Mutational analysis of a minibinder against a Veillonella YraN family protein

The target was a YraN family protein from Veillonella, or possibly one domain of it. The site comprised strands near its C-terminus, with neighbouring loops and helices.

Target sequence: MIRNRELGRRGEEQAASYIEEQGYTIIGRNVRLGRYEIDIIAVEAKVLVFIEVKTRRTYRYGLPCEAVNPIKQQHIKQAAVYFVERLRRKAVESPLSDPIGSYALRFDIIEVYYTSADHGWLRHMKSCF

Starting binder, 63 residues: MSKAEIIMLIAFLISVVIRLLRFFDRVRKRNGGKLTPESLKELRELLKEIKEDGEGMHPFNVR

Here is the predicted structure of the unmutated complex.
């Protein structure tokens, strides 16, 4: 049986691999922003995408909106603001090819489900909040 | 089809059934079972969400 910490780490790795396969450019993983952390920050064209990854042993049926509670959603949005402000100040070398103001923001959720040690599936929900 | 794909498809099907049952239960409670133009719009949006959810599902093999 895989321990929960290892399961979460594996799920984040799987999500990152999937995102790169979809043509995104990952610019940050496990990024600390104030007292909060963003699992994956990526770019799709002119969209800056903040991704929360949830690894689960059992499938959640129903609406995707229950994957991340409203308090966590607010924390992620606050972390995104800190990230944008950091880039805008020009005190941090920017990983973006264009000015930060030219990017739209998007908040996604990826749920990762393992059906065995070696196999599974994932669910990428765009613009969840 | 792999085991992961089969399980994924079964999970998706169950999710679709649950979403549709919840929708029609809301229609029953709200409108006495009548499909208003607003309820039809909600159904179209629900079907679009279901389609997008299915398009976002991706089986994988750990490497």

The binder's first helix lay against target Y59, Y61 and W121, while its short strand and flanking residues made backbone hydrogen bonds along target residues D118 to H124. All structures and binding effects were computed predictions, not measurements. Each mutant was made from and compared with the baseline, the best design at that point.

1. S15->L replaced a serine in the binder's first helix that rested against target Y59. Predicted binding was essentially unchanged, and the baseline was kept. The leucine reached target L63 and P64 instead, while binder I18 lost contact with target Y61, so the gain and loss in packing may have cancelled.

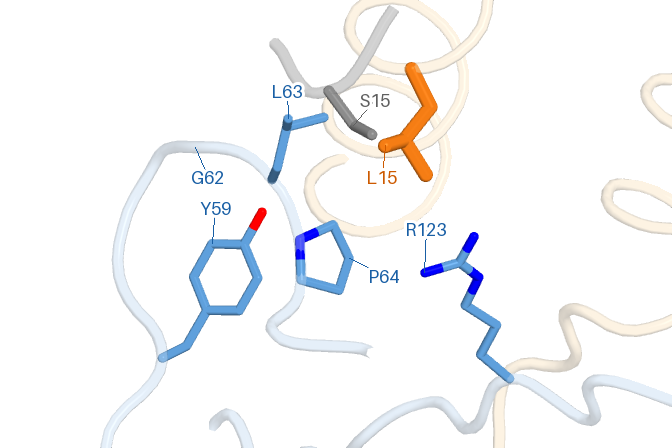
S15->L near target Y59, L63 and P64, with the old side chain in gray, the new one in orange and target residues in blue. Throughout, dashed lines are the polar contacts of just the one model drawn; the discussion ignores those that don't recur across predictions.

2. M57->L/F60->Y/V62->W altered the binder's strand and the following loop. M57 had contacted target W121 and R123, F60 had sat among target Q14, V112, Y114, G120, W121 and L122, and V62 had met target D118. The mutant was predicted to weaken binding and was dropped. It could not be placed reliably on the target. An added hydroxyl may have suited the largely nonpolar site around F60 poorly, but no mutation was tested alone.

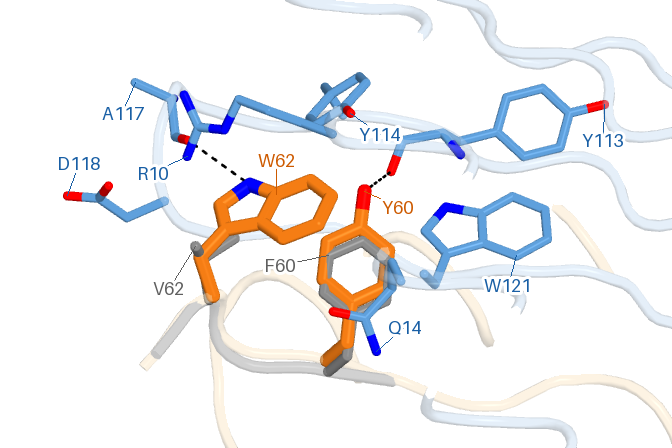
F60->Y and V62->W, with target Q14, Y114, D118 and W121.

3. R19->L/H58->F/F60->S removed a binder arginine close to the like-charged target R123, a histidine lying against target Y18 and L122, and the phenylalanine ring. Binding was predicted to weaken greatly, and no dependable bound structure emerged. Serine could hardly fill the space left by F60, which made that mutation a plausible cause, although the other two may have contributed.

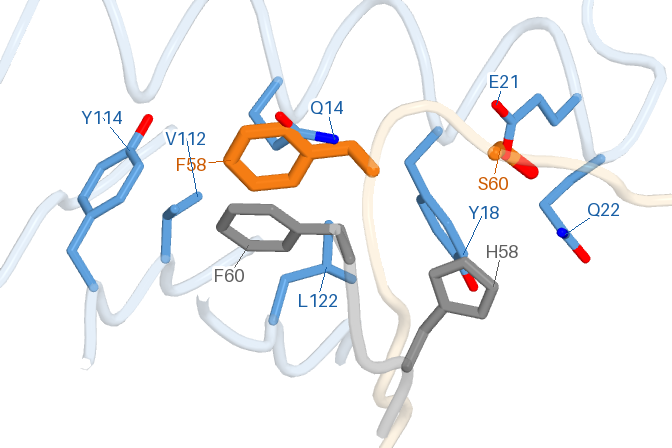
H58->F and F60->S overlaid on the baseline pose, with target Q14, Y18, V112, Y114 and L122.

4. A11->R exchanged a small binder residue tucked against target Y59 and W121 for a long, charged one. This was predicted to weaken binding, so alanine stayed. The binder's position became uncertain, leaving no contacts to interpret. One possibility was that a positive charge was poorly tolerated so near target R123.

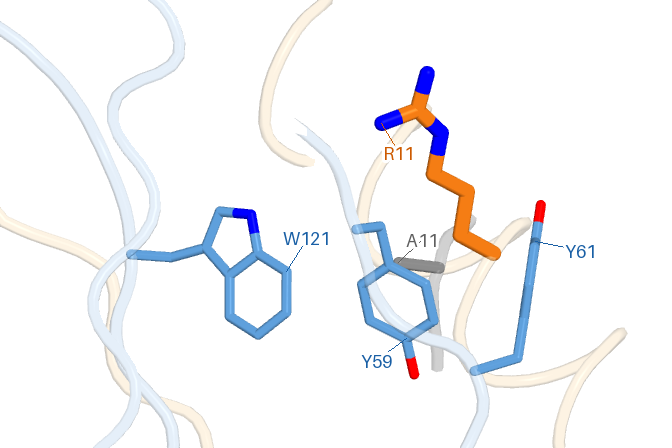
A11->R beside target Y59, Y61 and W121.

5. V62->R changed the binder loop residue that touched target D118 and shared a backbone hydrogen bond with it. The mutation left predicted binding about the same and was not adopted. Arginine kept both interactions but formed no salt bridge with the aspartate, and binder F60 gained contact with target H119. The backbone probably mattered more here than the side chain.

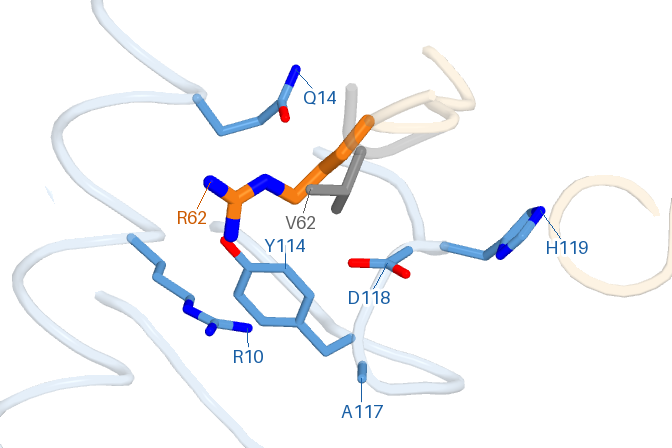
V62->R near target A117, D118 and H119.

6. P59->T replaced a proline in the binder's strand that only grazed target G120 and W121. It was predicted to strengthen binding greatly, and the mutant became the baseline. Threonine made equally little contact. In the first helix, binder A4 and I7 gained target W121, I18 moved from target Y61 to G62, and I7 and S15 lost target T115 and Y59, respectively. These exchanges did not readily explain the gain. Proline lacks a backbone NH and fits poorly in regular strands, whereas β-branched threonine favors them, so the mutation may have stabilized the segment that paired with the target.

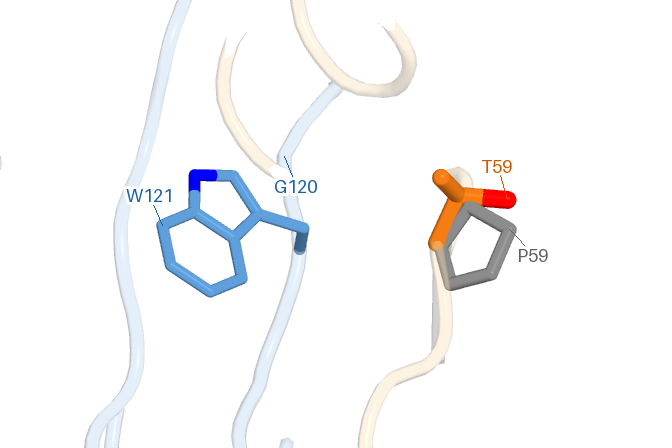
P59->T next to target G120 and W121.

7. A11->Y/S15->L/N61->K changed both the binder's first helix and its strand. A11 had contacted target Y59 and W121, S15 had by now only brushed target L63, P64 and R123, and N61 had hydrogen-bonded to target H119. The combination was predicted to strengthen binding, and all three mutations were carried forward. Y11 lay against target Y59, R60, Y61, W121 and R123, with hydrogen bonds to R123 and the R60 backbone. L15 met target Y61 and R123, and K61 rested on H119. Binder I7 and I18 also shifted, I7 to target Y59 and T115 and I18 back to Y61. Better filling of the space between the target's loop and strands was a likely reason, but no single mutation could be credited.

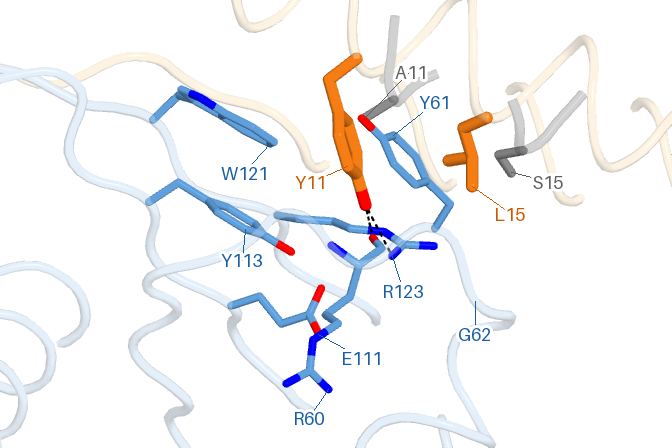
A11->Y and S15->L among target R60, Y61, W121 and R123.

8. M8->Q/M57->H/K61->R replaced binder side chains that touched target W121, R123 and H119, respectively. A large weakening of binding was predicted, with no trustworthy placement of the binder. Trading two flexible, nonpolar methionines for polar residues may have removed useful cover from the target strand, though the three effects could not be separated.

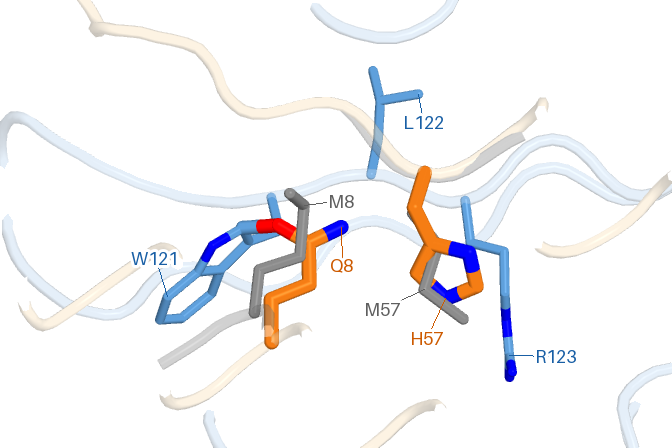
M57->H and M8->Q, with target W121, L122 and R123.

9. G56->S added a side chain at the end of the binder's second helix, where glycine made a backbone hydrogen bond with target H124. The mutation was predicted to weaken binding and was not kept. That bond survived, and binder H58 gained one to target Y18, but binder Y11 and L15 lost packing against target R123 and Y61, respectively. Glycine may have allowed a helix-to-strand junction that seated both parts of the binder at once.

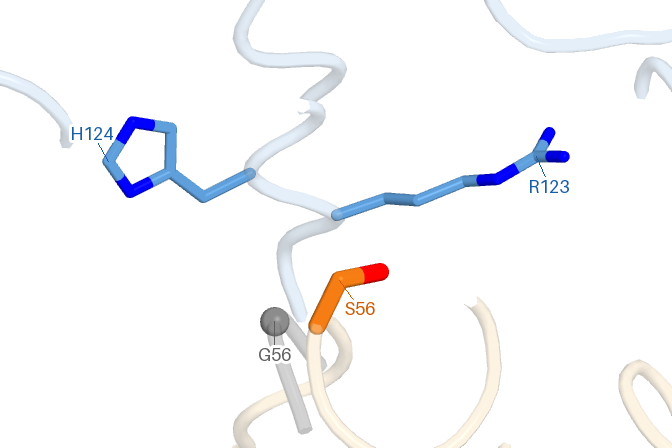
G56->S beside target R123 and H124.

10. K41->E reversed a charge in the binder's second helix, at a position with no persistent target contact. No appreciable change in binding was predicted, and the baseline stood. Glutamate likewise made no lasting contact, consistent with a position outside the interface.

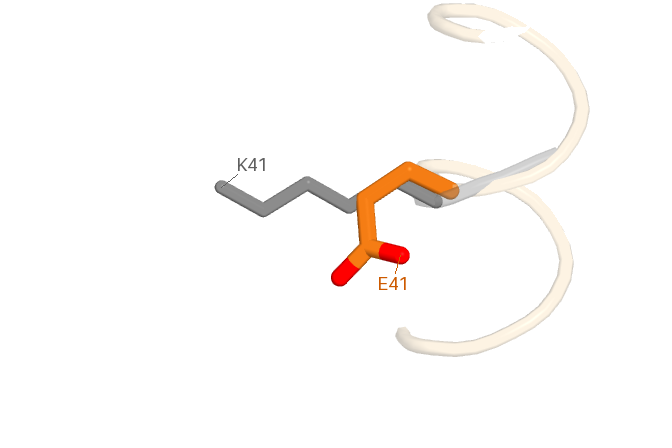
K41->E, with no target residue close enough to be drawn.

11. I7->A/H58->N/F60->D shortened three binder side chains. I7 had contacted target Y59 and T115, H58 had lain against target Y18, and F60 had occupied the site lined by target V112, Y114 and L122. The mutant was predicted to weaken binding severely and gave no reliable complex. Lost packing and the cost of burying a carboxylate were plausible causes, though the individual contributions remained unknown.

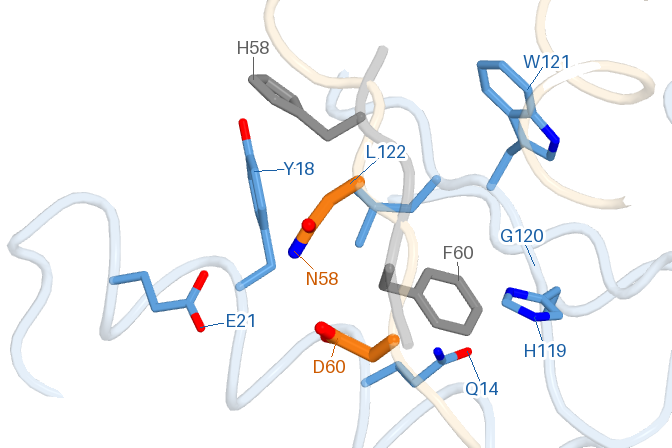
F60->D and H58->N near target Q14, Y18, W121 and L122.

12. G56->T put a branched residue in place of the binder glycine paired with target H124. Binding was predicted to weaken, so glycine was retained. Threonine kept the backbone bond and added packing against H124, but binder Y11 and L15 lost the same contacts as with serine, and binder R63 lost a salt bridge to target E21. The recurring pattern suggested that a side chain here shifted the wider interface.

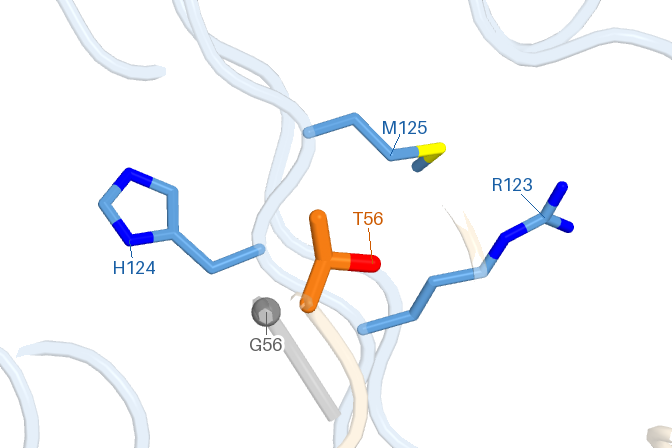
G56->T with target R123, H124 and M125.

13. R19->Y replaced the arginine in the binder's first helix that stood close to target R123. This mutation was predicted to strengthen binding and entered the baseline. Both the tyrosine and binder R22 now lay against target L63. The benefit probably came from relieving repulsion between positive charges while covering a nonpolar loop residue.

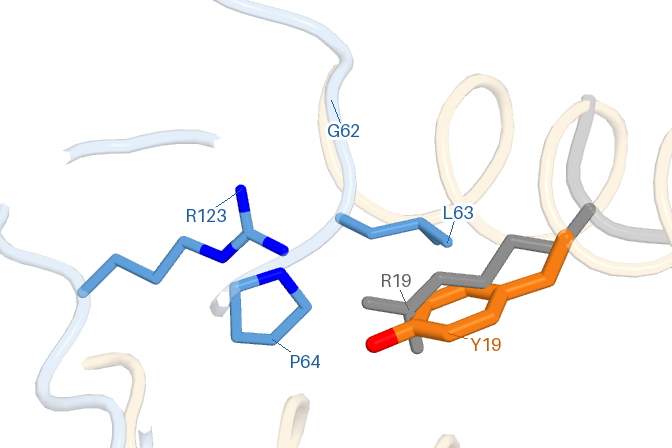
R19->Y near target G62, L63, P64 and R123.

14. D53->V removed the aspartate in the binder's second helix that formed a salt bridge with target R123. It was predicted to weaken binding sharply and was discarded. Valine made only marginal contact with target P64 and R123, and binder R22 lost target L63. New contacts from binder Y19 to target G62 and from binder M57 to target W121 did not compensate, probably because R123 was left at the interface without its counter-charge.

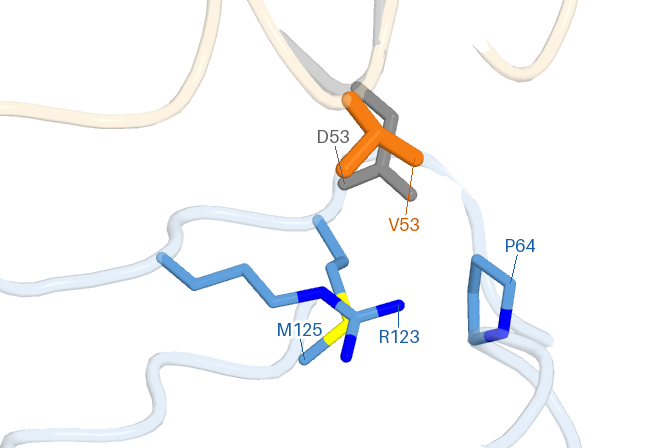
D53->V with target P64, R123 and M125.

15. I7->E/Y11->F/D53->T changed both binder helices. I7 had touched target Y59 and T115, Y11 had combined broad packing with hydrogen bonds to target R60 and R123, and D53 had paired with R123. Together the mutations were predicted to weaken binding greatly. E7 hydrogen-bonded to Y59 and still met T115, F11 kept the ring contacts but lost both hydrogen bonds, and T53 touched R123 without a salt bridge. Loss of polar partners for R123 was a likely factor, in line with D53->V, although the effect of each mutation was not isolated.

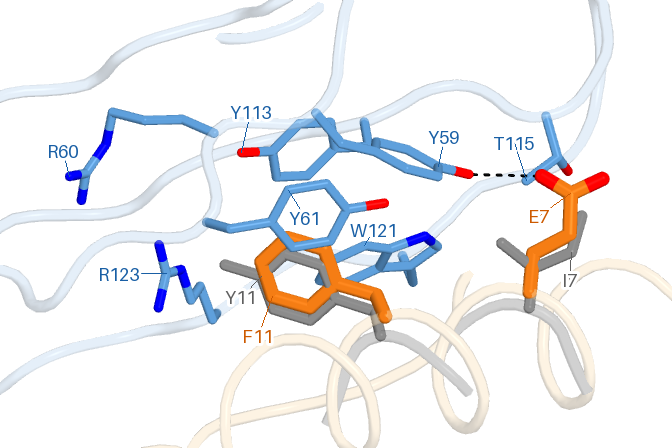
Y11->F and I7->E among target Y59, R60, T115, W121 and R123.

16. G56->E introduced an acidic side chain at the binder glycine bonded to target H124. The prediction was for much weaker binding, and the baseline was kept. Glutamate preserved the backbone bond and formed a salt bridge with target K126, and binder Y19 gained a hydrogen bond to target R123. However, binder I7 lost target Y59 and binder R22 lost target L63. As with serine and threonine, local gains seemed not to repay the loss of glycine's conformational freedom.

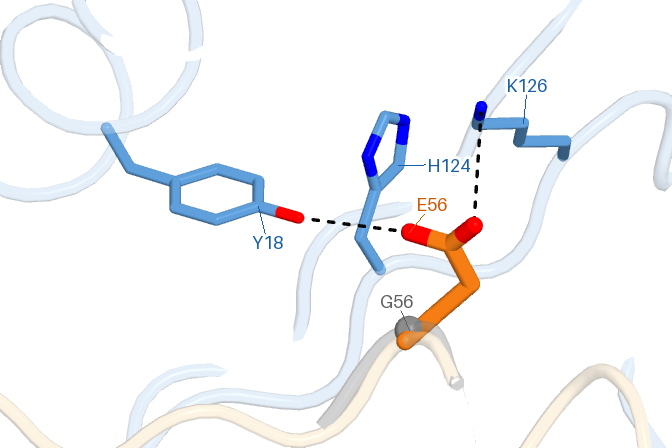
G56->E near target Y18, H124 and K126.

The best design was mutant 13, which carried A11->Y/S15->L/R19->Y/P59->T/N61->K. It was predicted to bind far more strongly than the starting binder, and its interface was modelled with confidence.

Final sequence: MSKAEIIMLIYFLILVVIYLLRFFDRVRKRNGGKLTPESLKELRELLKEIKEDGEGMHTFKVR

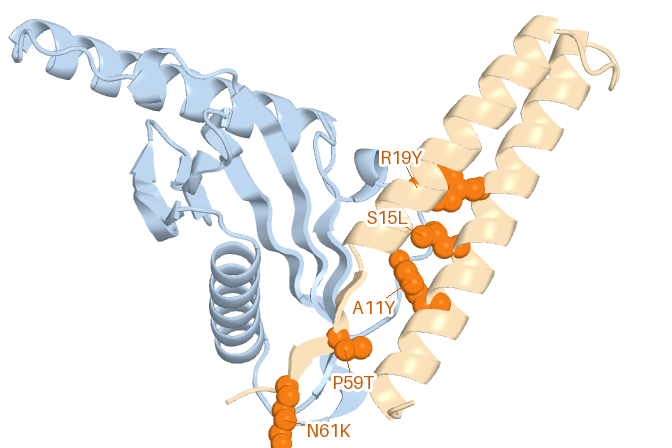
The final complex, with the target in pale blue, the binder in pale orange and side chains that differ from the start as orange spheres.

Overall, the predictions favored a binder that paired its backbone with target D118 to H124, with glycine at binder position 56 and a strand-forming threonine rather than proline at 59. Binder F60 filled the site around target V112, Y114 and L122, and M8, M57 and H58 added packing, although these four were only mutated in combinations. On the first helix, the favored set was a hydrogen-bonding aromatic at 11, aliphatic residues at 7, 14, 15 and 18 facing target Y59 and Y61, and an uncharged tyrosine at 19 against target L63. Charges were complementary, with binder D53 opposite target R123 and binder R22 opposite target E66, while binder positions 41 and 62 tolerated the charge changes tried. The predictions argued against arginine at 11 or 19, loss of the acid at 53, a side chain at 56, and combinations that put small or polar residues in the nonpolar contacts.